# Covering a sheet edge and a helix on an IS200/IS605 family transposase

This site on an IS200/IS605 family transposase posed a mixed chemical problem. A binder had to satisfy the backbone of an exposed strand, cover nonpolar side chains on the sheet and a neighboring helix, and accommodate charged residues around the rim. All structures and binding effects described here were computed, not measured.

Target sequence: MNTTYKLNNNVVYSCKYHVVWCPKYRRKVLTNGVDTRLKELLTEYAANLSVEILEMEIMPDHVHMLLEVDPQFGIHKAVKSFKGYTSRILRQEFPYLKTKMPTLWTNSYFVSTVGGAPLEAVKQYIENQKTSQRQKDKMG

Starting binder: QELSDEELLEIARKFFRLVKETGEDYDFEFALDDDDDDDDDEEDEEELEENFAFMLYAYLKSLLKKQ

This is the structural model for those sequences.
Amino acid sequence: MNTTYKLNNNVVYSCKYHVVWCPKYRRKVLTNGVDTRLKELLTEYAANLSVEILEMEIMPDHVHMLLEVDPQFGIHKAVKSFKGYTSRILRQEFPYLKTKMPTLWTNSYFVSTVGGAPLEAVKQYIENQKTSQRQKDKMG
Amino acid sequence: QELSDEELLEIARKFFRLVKETGEDYDFEFALDDDDDDDDDEEDEEELEENFAFMLYAYLKSLLKKQ
């Protein structure tokens, strides 16, 4: 029985992903022109990666994108490529990012498929927290 | 039943620890770069966990705004 296909996750050949990553120490450095330049770099580099940026929000302390990624390339390579490219260029163009930080980005990032599954899981967790609060009230 | 930013962040922290402890699959991934900068940005486990919780919080907040 062959269950090796990823068809259980909808369509195999093209997937949409929410991705989030942040600057080192979660510092609010994506401002004062850095944010504008970051948007330009991400948009420019996406064409080189066979990645489509469907949505992009750059906040002072994080990047949030909705990406559609060629399955041959993969979401993890896409994120790694975006982070490496932008870190190199932005630190060259904004020396503040070198003097204040050992790297621009953390070594971590968040990925979720489109569909809102984490939201539903968080809603259920909130309900469980209400039950735990009742037990805490008993103990005083 | 609106959550404040601080409440949502704290929920994200607790939820991340729950996911880590149980290993349950929630259709999301807390990922690490697999790479060649091996010592400049060594983050201890606590800082890494705070980063993941923050990113989960940021994601959830973005989704709630669109609602």

The 67-residue binder laid a strand along the target's, with help from two helices and an acidic loop. Each mutant was compared with the parent, the best design at that point, which stayed in place unless a change is stated. Replacements were always in the binder, and residues named by letter and number are the target's unless marked otherwise.

## The sheet face and the target helix

The first mutant combined F to H at position 15, F to H at position 28 and Y to M at position 59. The first phenylalanine had rested on A121, V122 and Y125, the second on F110, S112 and P118, and the tyrosine on H18, F110 and S112. Predicted binding suffered badly. No reliable pose emerged, perhaps because nonpolar cover was weakened in several places at once.

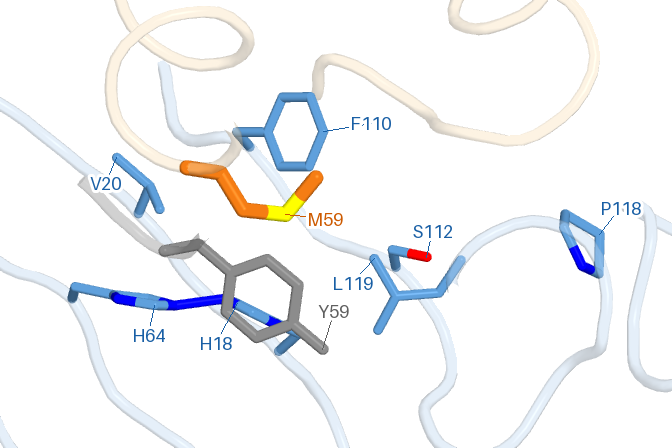
Y to M at position 59 near target H18, F110 and S112, with the old side chain gray, the new one orange and target residues blue. Throughout, dashed lines are the polar contacts of just the one model drawn; the discussion ignores those that don't recur across predictions.

Next came I to T at position 11, L to F at position 32 and E to K at position 47, where the parent touched I126, S108 and R26, respectively. With these, engagement was expected to be impaired. Threonine met Y125 and I126, but phenylalanine only grazed the strand. The salt bridge to R26 vanished, as did that arginine's contacts with binder E50 and N51, so charge reversal was a plausible contributor.

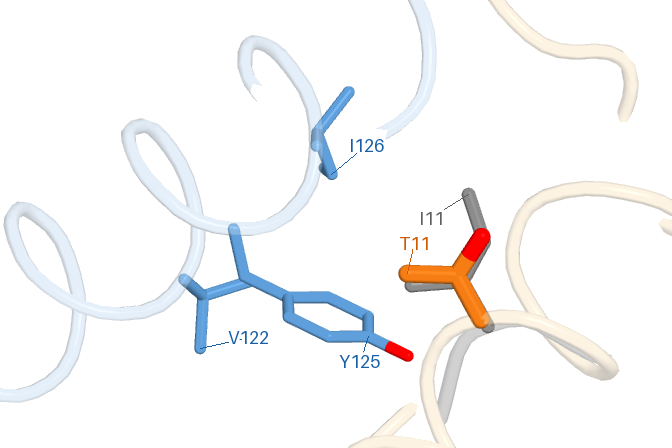
I to T at position 11, with target V122, Y125 and I126.

Another mutant carried Y to E at position 26, F to S at position 30 and F to Y at position 54. The original rings had covered A121, F110 and the patch of C22, R26, D61 and H62, in that order. The computed call was that binding fell sharply. The binder could not be placed with confidence, possibly because two rings on nonpolar surface had given way to polar groups.

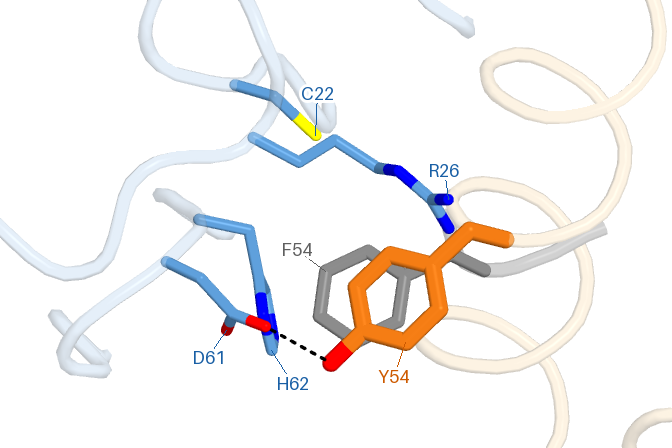
F to Y at position 54, with target C22, R26, D61 and H62.

## The strand and the second binder helix

D to E at position 33 lengthened an acid that bridged to K83, lay against Y109 and paired with the backbone of N107. The modelled interface was about as good as the parent's. Glutamate kept these interactions, suggesting room for either acid.

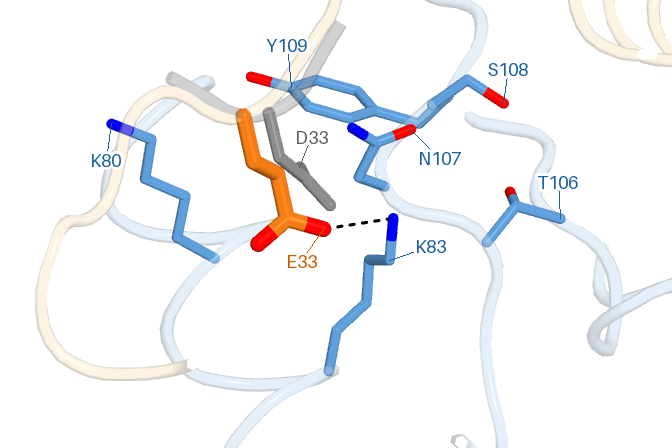
D to E at position 33, with target K83, N107 and Y109.

F to I at position 28 was tried with N to K at position 51 and A to S at position 58. The old residues had, in turn, packed against F110, S112 and P118, hydrogen-bonded to R26, and touched H62. Predicted binding suffered. Isoleucine retained F110 and P118, serine stayed on H62, and lysine turned to T106. Binder E47 and E50 also lost R26, hinting that a nearby positive charge disturbed this cluster.

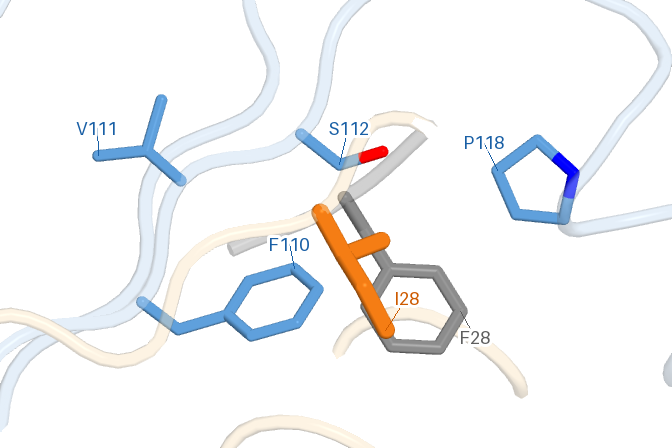
F to I at position 28, with target F110, S112 and P118.

F to E at position 52 removed a ring that leaned on S108. Engagement was expected to be preserved. Glutamate found no lasting partner, so the ring's contact had probably contributed little.

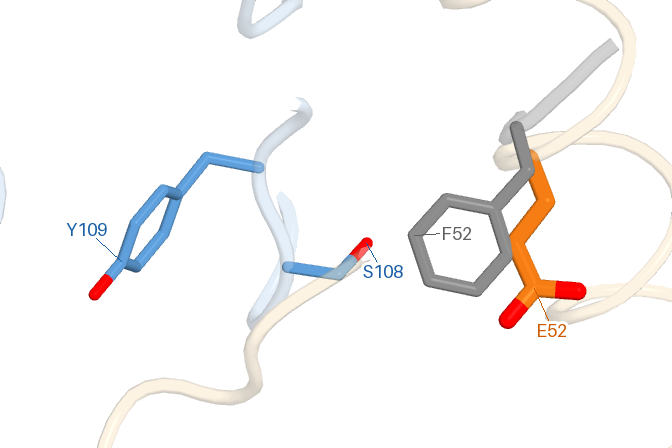
F to E at position 52, with target S108 and Y109.

N to D at position 51 put a charge on a side chain that hydrogen-bonded to R26. The prediction for binding was flat. Aspartate formed a salt bridge with R26, which may have added little because binder E47 already supplied one.

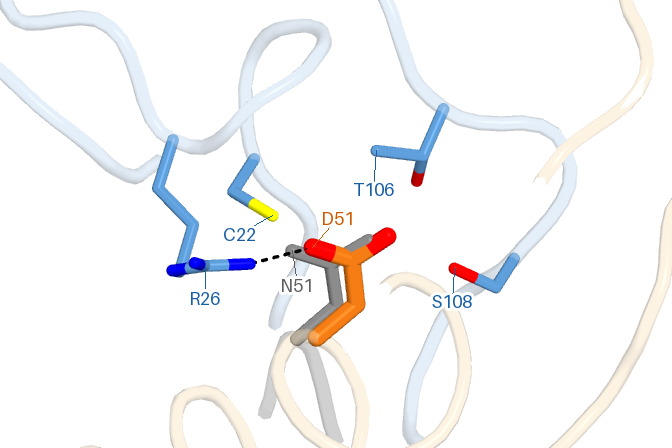
N to D at position 51, with target C22, R26 and T106.

## Helix packing and the flanking loops

F to W at position 15 enlarged the ring lying on A121, V122 and Y125. The computed interface roughly equalled the parent's. Tryptophan touched the same residues, apparently finding no further useful surface.

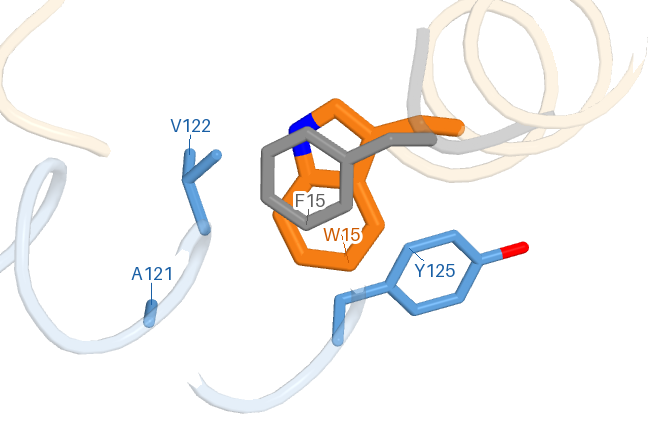
F to W at position 15, with target A121, V122 and Y125.

The following mutant joined L to V at position 3, F to Q at position 28 and A to T at position 58. Leucine had only brushed I126, phenylalanine had covered F110, S112 and P118, and alanine had met H62. Predicted binding suffered severely. No dependable pose remained. A polar amide between F110 and P118 was a likely liability, though it was not tested alone.

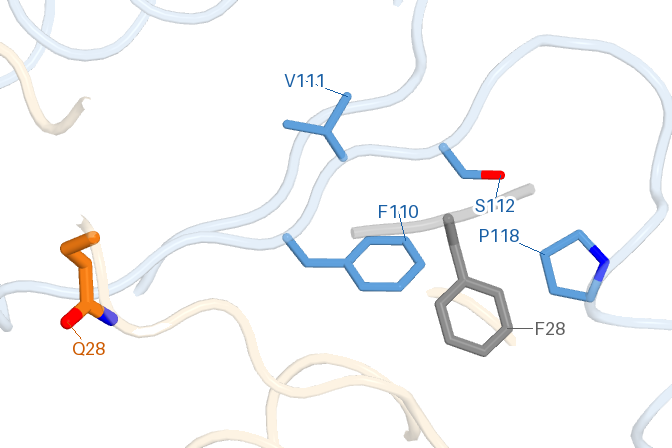
F to Q at position 28, overlaid on the parent's pose, with target F110, S112 and P118.

K to Q at position 14, D to E at position 41 and L to V at position 56 altered residues that had packed on Y125, made a backbone hydrogen bond to K24 and packed on F110, respectively. Engagement was expected to weaken. Glutamine gained hydrogen bonds to Y125 and Q129, glutamate shifted to P102, and valine still reached F110. Binder E47 and E50 lost R26, and these losses, along with that of K24, may have outweighed the new bonds.

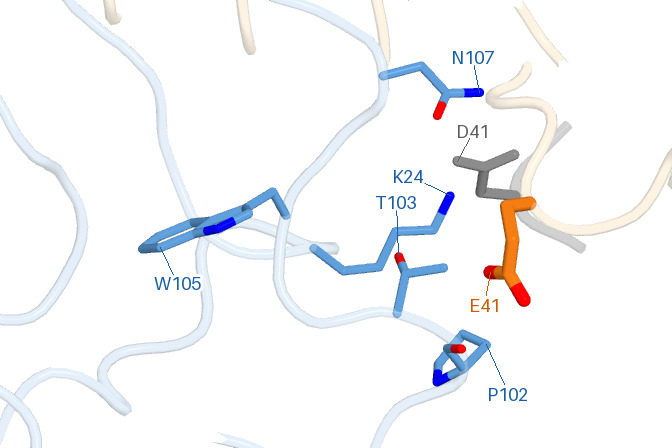
D to E at position 41, with target K24, P102 and N107.

A to D at position 31 came with D to N at position 33 and L to P at position 56. Alanine had paired with Y109, aspartate had bridged to K83, and leucine had touched F110. The computed call was a steep drop in binding. No trustworthy pose was found. Proline could have disrupted the binder's second helix, while the other replacements added a charge against Y109 and removed the one facing K83.

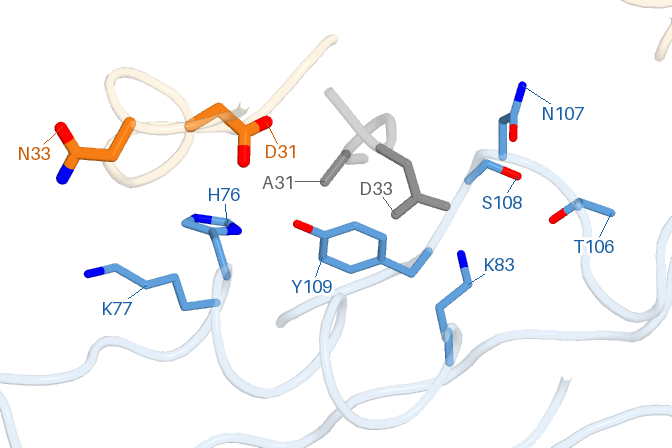
D to N at position 33 and A to D at position 31, overlaid on the parent's pose, with target K83, N107 and Y109.

E to Q at position 43 neutralized a loop residue that formed a salt bridge with K24. The modelled interface was about level with the parent's. Glutamine held no persistent contact, implying that this bridge was dispensable.

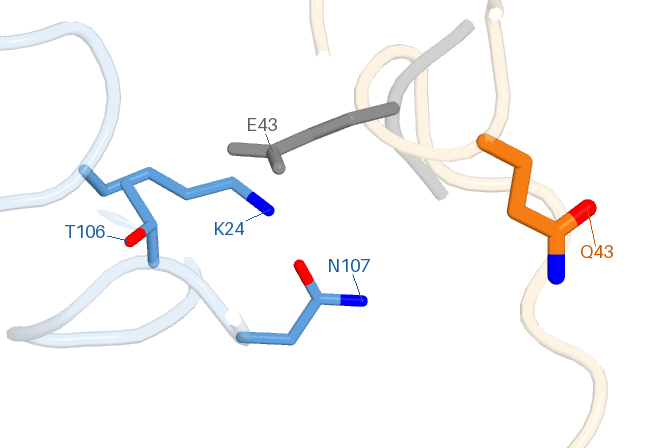
E to Q at position 43, with target K24, T106 and N107.

## The center of the sheet and its borders

Y to L at position 26, L to N at position 32 and M to R at position 55 were made together. Tyrosine had touched A121 and leucine S108, while methionine had nestled among V20, W21, C22, S108, Y109 and F110. Predicted binding suffered heavily. The pose became uncertain, possibly because this enclosed site could not accommodate arginine's size and charge.

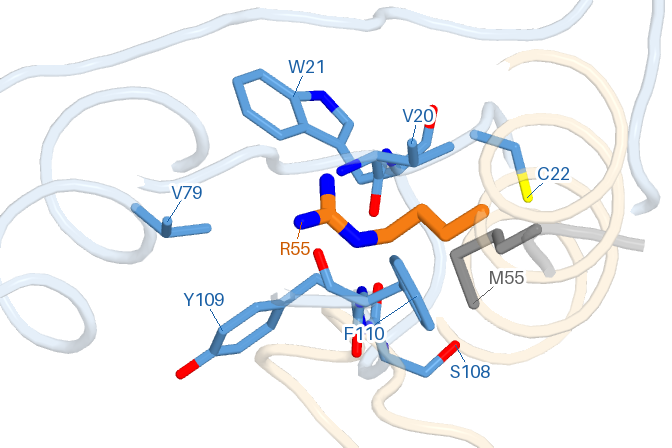
M to R at position 55, overlaid on the parent's pose, with target V20, W21, C22 and F110.

A further mutant combined A to V at position 31, D to E at position 33 and M to Q at position 55. The old residues had paired with Y109, bridged to K83 and filled the site beside V20, respectively. Engagement was expected to be enhanced, and this mutant became the parent. Valine and glutamate kept their predecessors' contacts. Glutamine still packed against V20, W21, C22 and Y109, and added hydrogen bonds to S108 and the F110 backbone.

Satisfying those polar groups may have helped, as may valine's preference for strands. The replacement at position 33 had been neutral alone, but the other two were never separated.

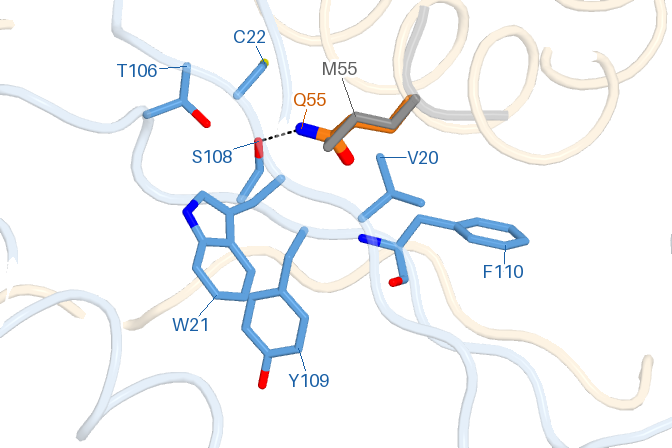
M to Q at position 55, with target V20, S108, Y109 and F110.

On this parent, S to K at position 62 replaced a hydrogen-bond partner of H64. The predicted effect on binding was flat. Lysine lay against H64 and bridged to E57, apparently an even trade, and was not carried forward.

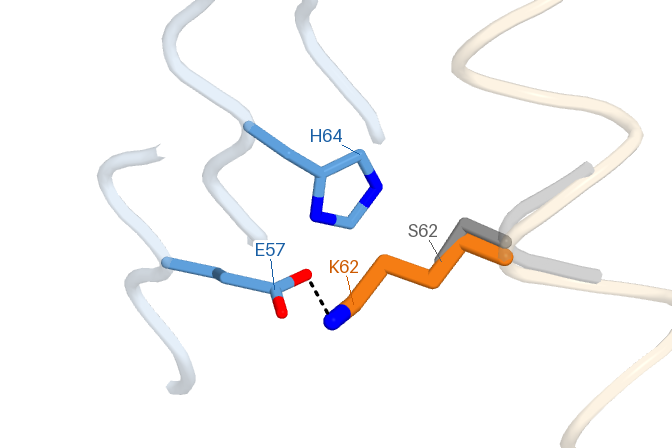
S to K at position 62, with target E57 and H64.

F to M at position 28 exchanged the ring on F110, S112 and P118 for a flexible chain. The computed interface was far better than the parent's, and the replacement was kept. Methionine packed on F110 and P118, while binder Y59 gained contact with L119. An unbranched nonpolar chain may have let the surfaces settle together. The contacts alone did not explain the gain, since isoleucine had touched the same pair in a mutant that fared worse.

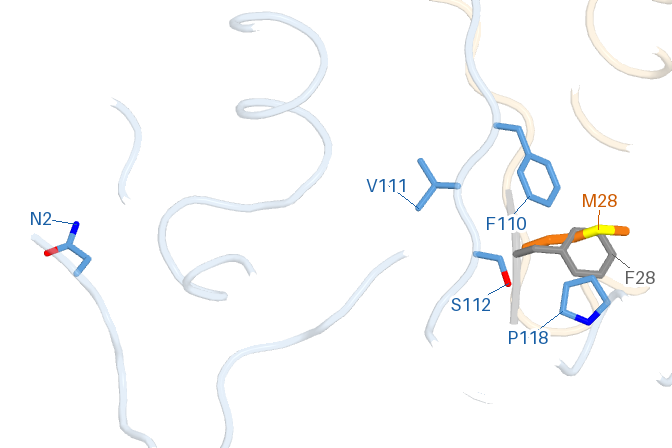
F to M at position 28, with target F110, S112 and P118.

## The whole interface

That last mutant was the best overall, with a confidently modelled interface and far better predicted binding than the start. It carried binder M28, V31, E33 and Q55.

Final binder: QELSDEELLEIARKFFRLVKETGEDYDMEFVLEDDDDDDDDEEDEEELEENFAFQLYAYLKSLLKKQ

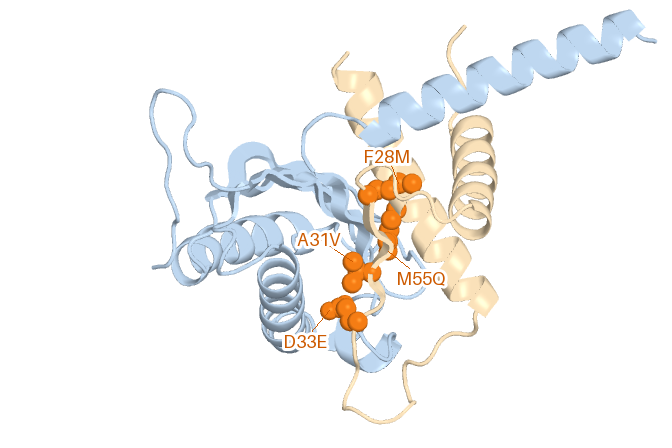
The final complex, with the target pale blue, the binder pale orange and side chains that differ from the start as orange spheres.

The predictions favored a binder strand whose positions 27, 29, 31 and 33 paired with the backbone of T113, V111, Y109 and N107. They favored nonpolar cover for F110 from positions 28, 30, 56 and 59, with methionine at 28 the clearest single gain. Position 15 accepted either phenylalanine or tryptophan against the target helix. The best design also had valine at 31, an acid at 33 facing K83, and a neutral amide at 55 able to both pack and hydrogen-bond.

Positions 43, 52 and 62 tolerated change, and new salt bridges at the rim brought no predicted benefit. The features to avoid, all inferred from combined replacements, were lysine near R26, polar residues at 28 or 30, charge at 31, arginine at 55 and proline within the second helix.